Reshaping a nanobody against a MarR family regulator

We start with a 116-residue nanobody set against a MarR family transcriptional regulator from Atopobiaceae. The structures here are generated by a model, and every effect on binding is predicted from them, with nothing measured.

The target sequence: MPRTARKAGDGPRRLTKTEIAILAYVGEHEGEGCSKSAIAESLGRNVKTIDRLVSALRADGLLVVEPRWAENGGQLASCYRLARAK

The starting nanobody: EVQLVESGGGLVQAGGSLRLSCAASGSSLDISLMGWYRQAPGKQRVVVASIDSDGEPYYSNSVKGRFTISRDNAKNTVYLQMNSLKPEDTAVYYCWLISNTPALYWGQGTQVTVSS

This is the structural model for those sequences.
């Protein structure tokens, strides 16, 4: 019998202050190739934590990743941006 | 459905002030974050300021010290007091909010033009 609901996560999803700070950072640096490392450094957080939170924000539909490409066709570090309205 | 209604934009001389308002209507959602973005001609949208449900503000470096964000939770309204305006503040200003579901909503935008 799955009884997996936790008290912290049982109600409506509520963004943590760190997630809000990630969203604000991404919005300020939209189009500039925000990396997870840059976000982590700016917020004083571990990169692994930022990776997990960014994944959650993408799953919620709040962040979008845009791949970037070098002139030679190689893939560069991805940019993150806020999702469009609706 | 949540609708965002912006007001308070317009034309102002450099050094002047404007106050933007944005009211969220059509729902009584818990709002985790409200704020303002702006987009100058030919530029990317950038965050201007945001304010969380505890009233903690965030400001971009370009507006820190000149702009003040506030919110009225009873009216689900966010305000942006813009002082010491400069020509580089000229942009379309977009209200936005994130509800705790969460979902991101954008307003239609209001023009702010600062002349020298």
């Amino acid at each position: 019998m799955p009884r997996t609901a936790r008290k912290a996560g049982d109600g409506p999803r509520r963004l943590t202050k760190t997630e809000i700070a990630i969203l604000a950072y991404v919005g300020e640096h939209e189009g500039e190739g925000c990396s997870k490392s840059a976000i982590a450094e700016s917020l004083g957080r571990n990169v692994k934590t930022i990776d997990r939170l960014v994944s959650a924000l993408r799953a919620d539909g709040l962040l979008v990743v845009e791949p970037r490409w070098a002139e030679n066709g190689g893939q560069l570090a991805s940019c993150y941006r806020l999702a469009r309205a609706k | 459905e949540v609708q965002l209604v912006e007001s308070g934009g317009g034309l102002v001389q450099a050094g002047g002030s404007l106050r933007l308002s944005c009211a969220a209507s059509g729902s009584s959602l818990d709002i985790s974050l409200m704020g303002w973005y702006r987009q100058a001609p030919g530029k990317q949208r950038v965050v201007v300021a945001s304010i969380d449900s505890d009233g903690e503000p965030y400001y971009s470096n370009s507006v820190k010290g000149r702009f003040t964000i506030s919110r009225d939770n009873a009216k689900n309204t966010v305000y942006l007091q813009m002082n010491s305006l400069k020509p580089e503040d000229t942009a379309v200003y977009y209200c936005w909010l994130i509800s705790n579901t969460p979902a991101l909503y954008w307003g239609q935008g209001t023009q702010v033009t600062v002349s020298s």

Numbering is sequential along each chain, following no antibody scheme. The binder's CDR1 rests on target Ile20, and CDR2 reaches target Arg14 and Lys17. CDR3 lies against target Leu15 and Leu62, while the framework meets target Gly27, Glu28 and the stretch from Leu82 to Ala85.

Our first mutant changes leucine 104 to methionine, and its predicted interface is about as good as the starting one. This CDR3 leucine only grazes target Leu62, Leu82 and Ala83. The flexible methionine settles against Leu82, to no evident advantage, so the start remains the running best.

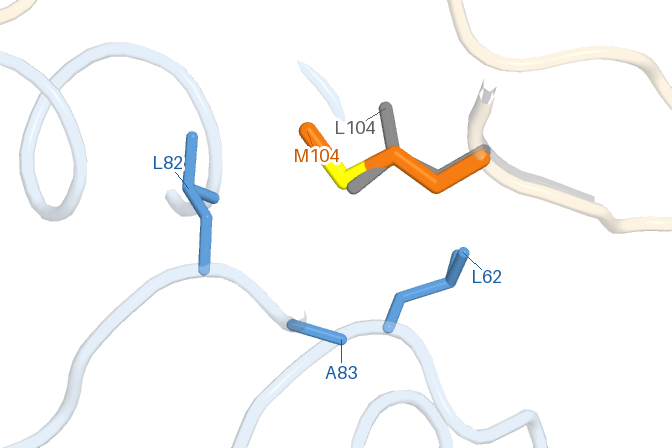
Leucine 104 to methionine, with the old side chain gray, the new one orange, and target Leu62, Leu82 and Ala83 blue. The close-ups each come from a single predicted structure, whose polar contacts are dashed; only those that persist from model to model count as bonds in the text.

Should the binder change aspartate 52 to threonine, its affinity is predicted to rise. This CDR2 position loses its salt bridge to target Lys17 and keeps no steady contact. Elsewhere, binder Tyr37 and Asn100 gain hydrogen bonds to the backbone of target Gly27 and Leu15, so the benefit may be indirect. We keep the edit.

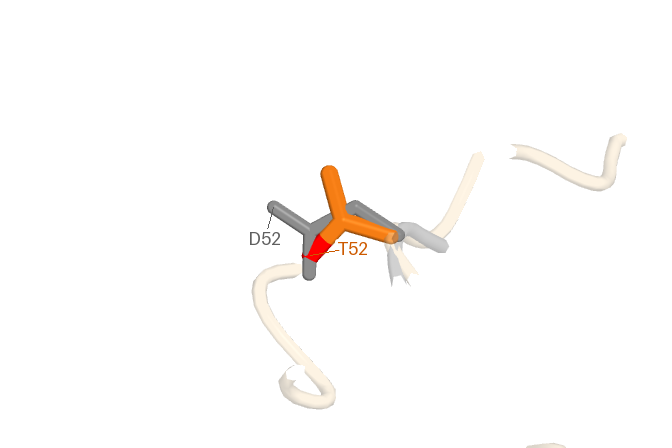
Aspartate 52 to threonine, with the old binder laid onto the new pose and no target residue near enough to draw.

Owing to the edit of proline 102 to alanine, the modelled complex weakens. This CDR3 proline nestles among target Arg13, Leu15, Asp60 and Leu62. Alanine reaches only Leu15 and Asp60, and the binder shifts. The ring probably both fills space and stiffens the loop, and it stays.

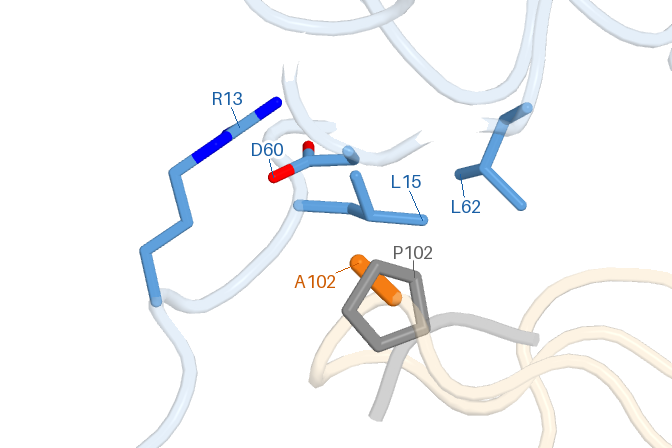
Proline 102 to alanine, beside target Arg13, Leu15, Asp60 and Leu62.

With serine 32 to aspartate, tyrosine 58 to aspartate and alanine 103 to lysine, the predicted interface is far worse than the running best's. The original residues touch target Ile20, Glu28 and, faintly, Leu62, respectively, and the mutant cannot be placed reliably. Acids beside a greasy isoleucine and a glutamate are plausible suspects, but we cannot separate the three edits.

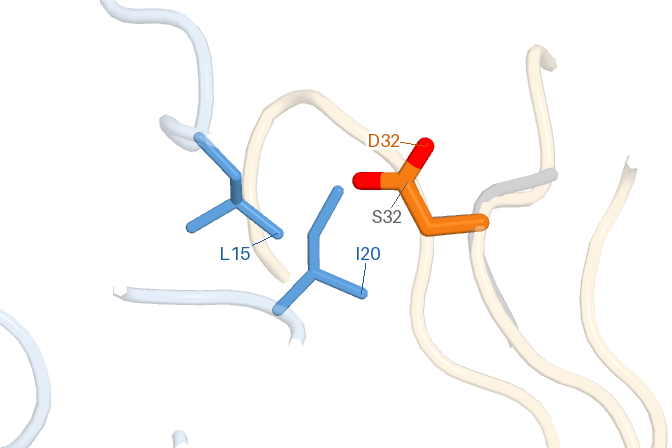
Serine 32 to aspartate, laid onto the earlier pose near target Leu15 and Ile20.

If the binder changes leucine 33 to proline, its computed affinity falls steeply. This CDR1 leucine lies on Leu23 and Ala24 of a target helix, and with proline no convincing arrangement emerges. Proline has less reach and may distort the backbone.

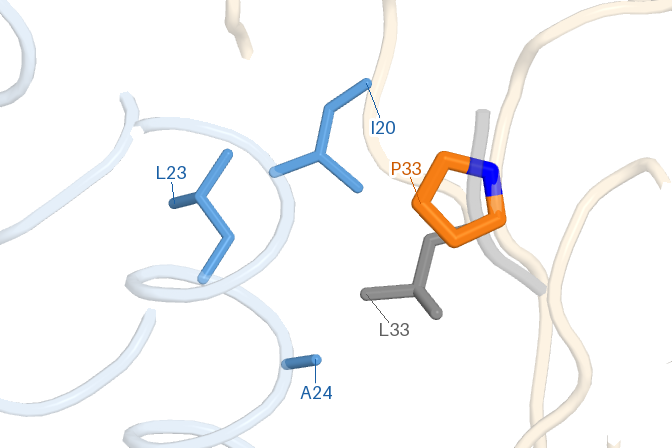
Leucine 33 to proline, laid onto the earlier pose near target Ile20, Leu23 and Ala24.

Through asparagine 100 to methionine, the complex is predicted to strengthen. In CDR3, the asparagine touches target Leu15 and hydrogen-bonds to its backbone. Methionine keeps the bond between the two backbones and spreads across target Arg14, Leu15 and Ile20. A longer, nonpolar chain seems to suit this largely greasy patch, and it joins the running best.

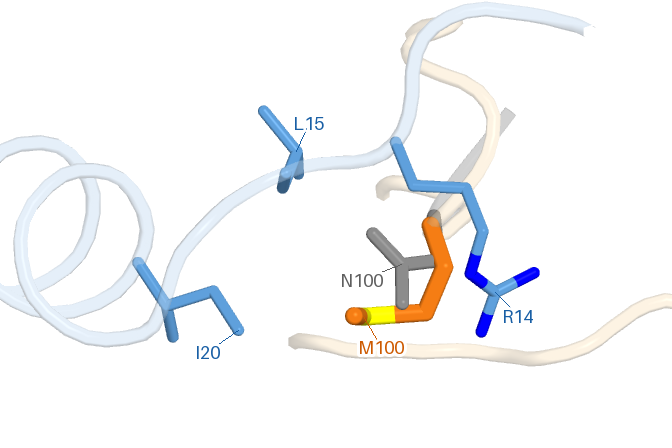
Asparagine 100 to methionine, beside target Arg14, Leu15 and Ile20.

For leucine 33 to tyrosine, the computed interface is much poorer. Tyrosine keeps target Ala24 and hydrogen-bonds to Glu28, but loses Leu23. The binder moves, and its Met100 no longer packs against target Leu15. The ring may be too large for the site.

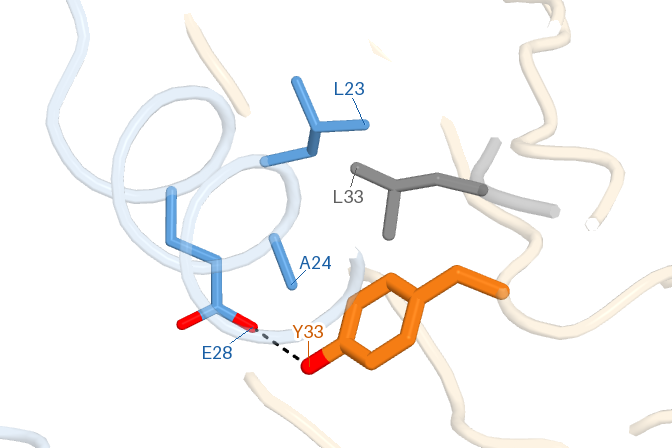
Leucine 33 to tyrosine, beside target Leu23, Ala24 and Glu28.

Should we take leucine 33 to tryptophan, predicted affinity drops sharply. The fit against target Leu23 and Ala24 gives way to no dependable placement. Tryptophan is hydrophobic too, so leucine's size and shape appear to matter, and we retain it.

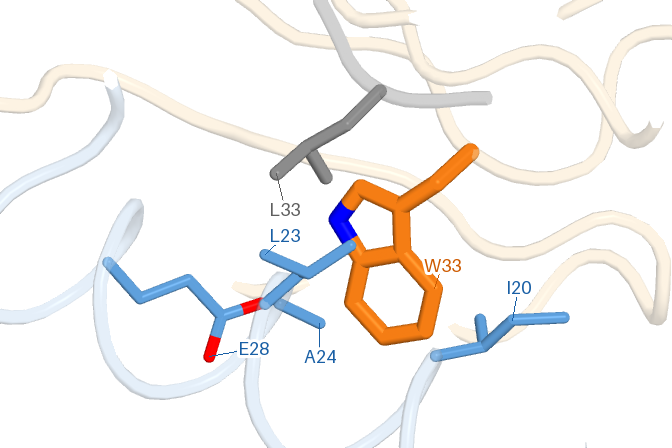
Leucine 33 to tryptophan, beside target Ile20, Leu23, Ala24 and Glu28.

As a result of proline 102 to tryptophan, the modelled complex weakens greatly. Proline fits between the target's Arg13 and Leu15 and its Asp60 and Leu62, whereas this mutant finds no clear seat. Presumably the hollow cannot take so large a ring.

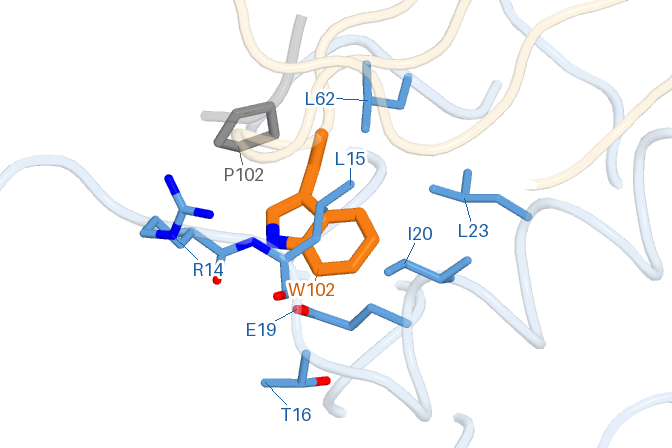
Proline 102 to tryptophan, laid onto the earlier pose near target residues including Leu15, Ile20 and Leu62.

With threonine 101 to glycine and leucine 104 to phenylalanine, we expect a far worse interface. Glycine loses a light touch on target Pro12 through Arg14. Phenylalanine keeps target Leu82 and Ala83, adding Arg84 and a backbone hydrogen bond with Ala85. But the binder shifts, and its Tyr37 lets go of target Gly27 and Glu30. A looser loop or the added bulk could be responsible.

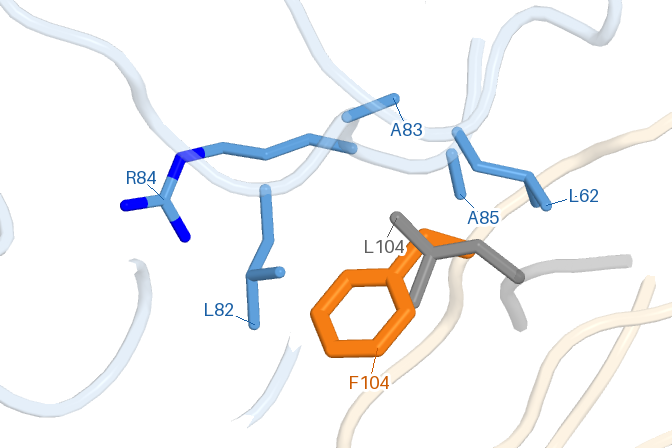
Leucine 104 to phenylalanine, beside target Leu62 and Leu82 through Ala85.

Should the binder carry tyrosine 58 to arginine and leucine 104 to methionine, its predicted affinity rises. The CDR2 tyrosine contacts only target Glu28, while arginine lies along Ala24, Tyr25 and Glu28 and forms a salt bridge with the glutamate. Methionine covers target Leu82 and Ala83 as leucine does. Since it was neutral earlier, arginine is the likelier contributor, though it is untested alone. Both go forward.

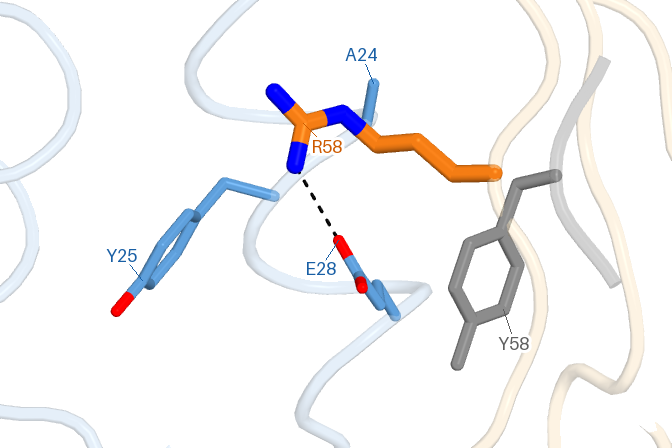
Tyrosine 58 to arginine, beside target Ala24, Tyr25 and Glu28.

Owing to isoleucine 98 to tyrosine and threonine 101 to tryptophan, the computed complex becomes much weaker. In CDR3, tyrosine keeps target Leu23 and Leu62, adds Leu82 and hydrogen-bonds to the Leu62 backbone. Tryptophan rests on target Pro12 and Arg14, where threonine only skims that loop. These contacts do not explain the loss.

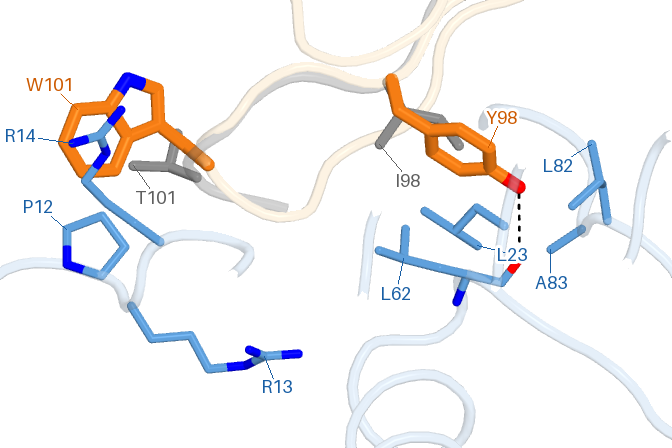
Isoleucine 98 to tyrosine and threonine 101 to tryptophan, near target residues including Pro12, Arg14, Leu23 and Leu62.

For serine 50 to asparagine, the predicted interface roughly matches the running best's. This CDR2 serine hardly reaches target Ala24, while the longer amide rests on it and hydrogen-bonds to the backbone of Ala24 and Gly27. Framework bonds to target Arg81 and Glu30 disappear, perhaps cancelling the gain. The running best stands.

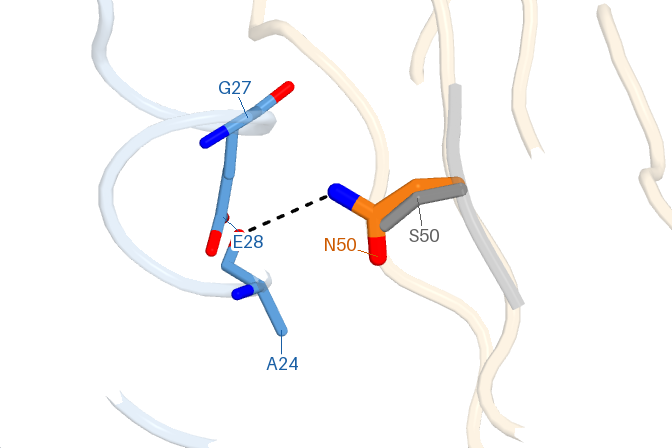
Serine 50 to asparagine, beside target Ala24, Gly27 and Glu28.

If we change serine 32 to alanine, affinity is expected to hold about steady. Both small side chains sit against target Ile20, which suggests that the hydroxyl matters little. The running best is unchanged.

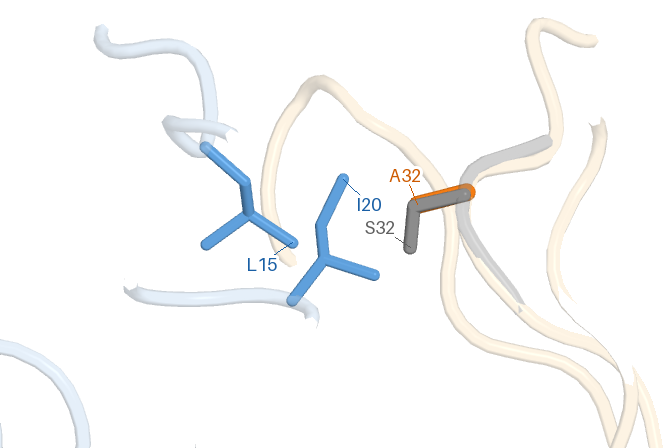
Serine 32 to alanine, beside target Leu15 and Ile20.

Through serine 50 to lysine, the modelled complex weakens severely. Serine just brushes target Ala24, and with lysine the binder's placement becomes uncertain. A long, charged chain may be hard to bury against this helix.

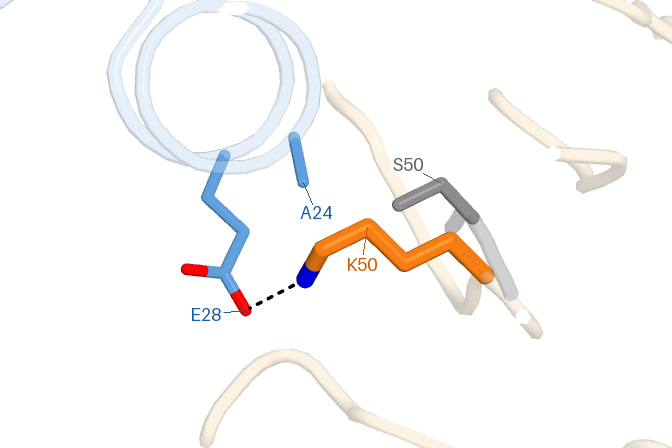
Serine 50 to lysine, beside target Ala24 and Glu28.

With aspartate 54 to glutamine, arginine 58 to tryptophan and tryptophan 96 to valine, the predicted interface is far poorer. Binder Asp54 has no steady contact to lose, but Arg58 pairs with target Glu28 and Trp96 covers target Leu82. The mutant has no trustworthy pose, and removing either interaction might explain that.

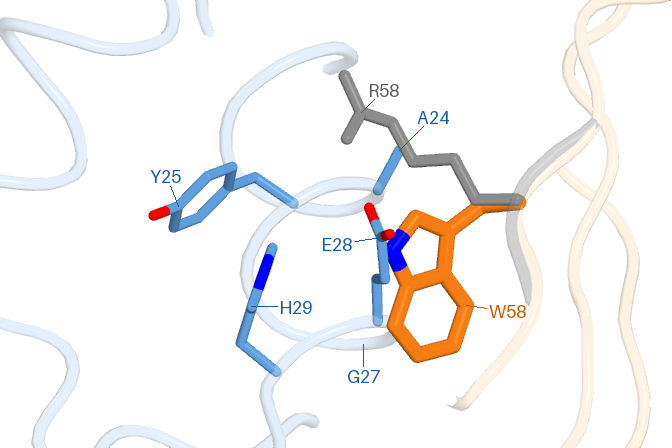
Arginine 58 to tryptophan, laid onto the earlier pose near target residues including Ala24, Tyr25 and Glu28.

Should the binder change proline 102 to glutamate, its computed affinity plunges. Proline here touches target Arg13, Leu15 and Asp60, and the mutant cannot be positioned with confidence. Glutamate gives up the ring and may also be repelled by Asp60.

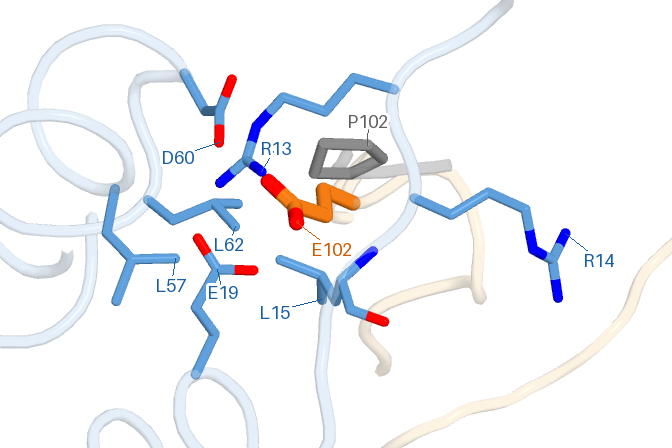
Proline 102 to glutamate, laid onto the earlier pose near target residues including Arg13, Leu15 and Asp60.

Owing to serine 32 to phenylalanine and tyrosine 59 to phenylalanine, the complex is predicted to weaken greatly. The serine lies on target Ile20 and the tyrosine scarcely meets Glu28, while the mutant has no reliable fit. Crowding at binder position 32 seems likelier than the lost hydroxyl at 59, but neither edit is isolated.

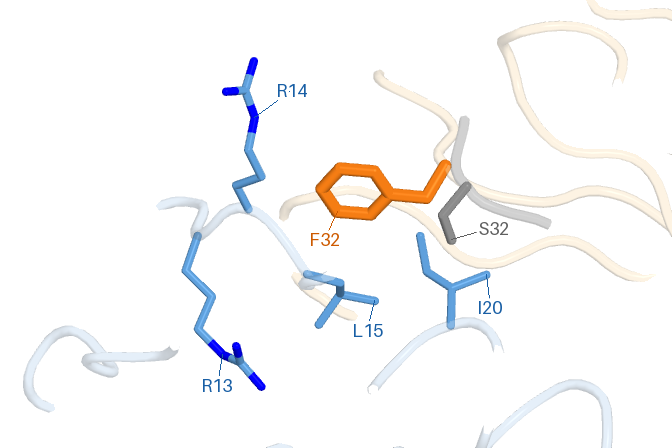
Serine 32 to phenylalanine, beside target Arg13, Arg14, Leu15 and Ile20.

For serine 32 to alanine, serine 50 to asparagine and tyrosine 59 to valine, the predicted interface is better than the running best's. Alanine stays on target Ile20, asparagine bonds to the backbone of Ala24 and Gly27, and valine, like tyrosine, only grazes Glu28. Binder Val47 and Thr52 gain packing against target Glu28 and Ile20. The first two edits were neutral singly, so the gain may come from valine or from the combination. We keep all three.

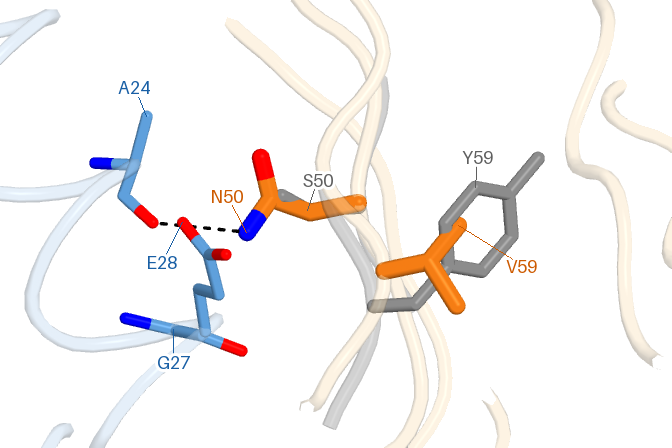
Serine 50 to asparagine and tyrosine 59 to valine, beside target Ala24, Gly27 and Glu28.

That mutant is the best overall, with a confidently modelled interface and predicted binding far better than the start's. It carries Ala32, Asn50, Thr52, Arg58, Val59, Met100 and Met104.

The final nanobody: EVQLVESGGGLVQAGGSLRLSCAASGSSLDIALMGWYRQAPGKQRVVVANITSDGEPRVSNSVKGRFTISRDNAKNTVYLQMNSLKPEDTAVYYCWLISMTPAMYWGQGTQVTVSS

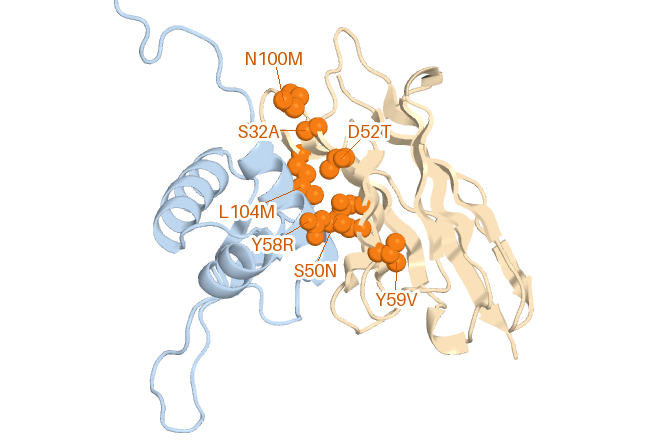
The whole final complex, with the target pale blue, the binder pale orange and side chains that differ from the start as orange spheres.

So what does this target want? The predictions favor a closely fitted nonpolar centre: binder Leu33 on target Leu23 and Ala24, binder Met100 across target Leu15 and Ile20, and binder Pro102 between target Leu15 and Leu62. Alongside, the binder's Trp96, Ile98, Met104 and Trp106 cover target Leu23, Leu62 and Leu82 through Ala85. Around that centre, the favored design offers matched polar groups, with binder Asn50 bonding to the helix backbone, binder Arg58 and Lys64 pairing with target Glu28, and binder Asp30 with target Arg14.

On the binder, the predictions also favor a small residue at 32 and threonine over aspartate at 52. They argue against proline or large aromatics at 33, lysine at 50, and replacing Pro102, and they caution that extra contacts alone are no guarantee of a better design.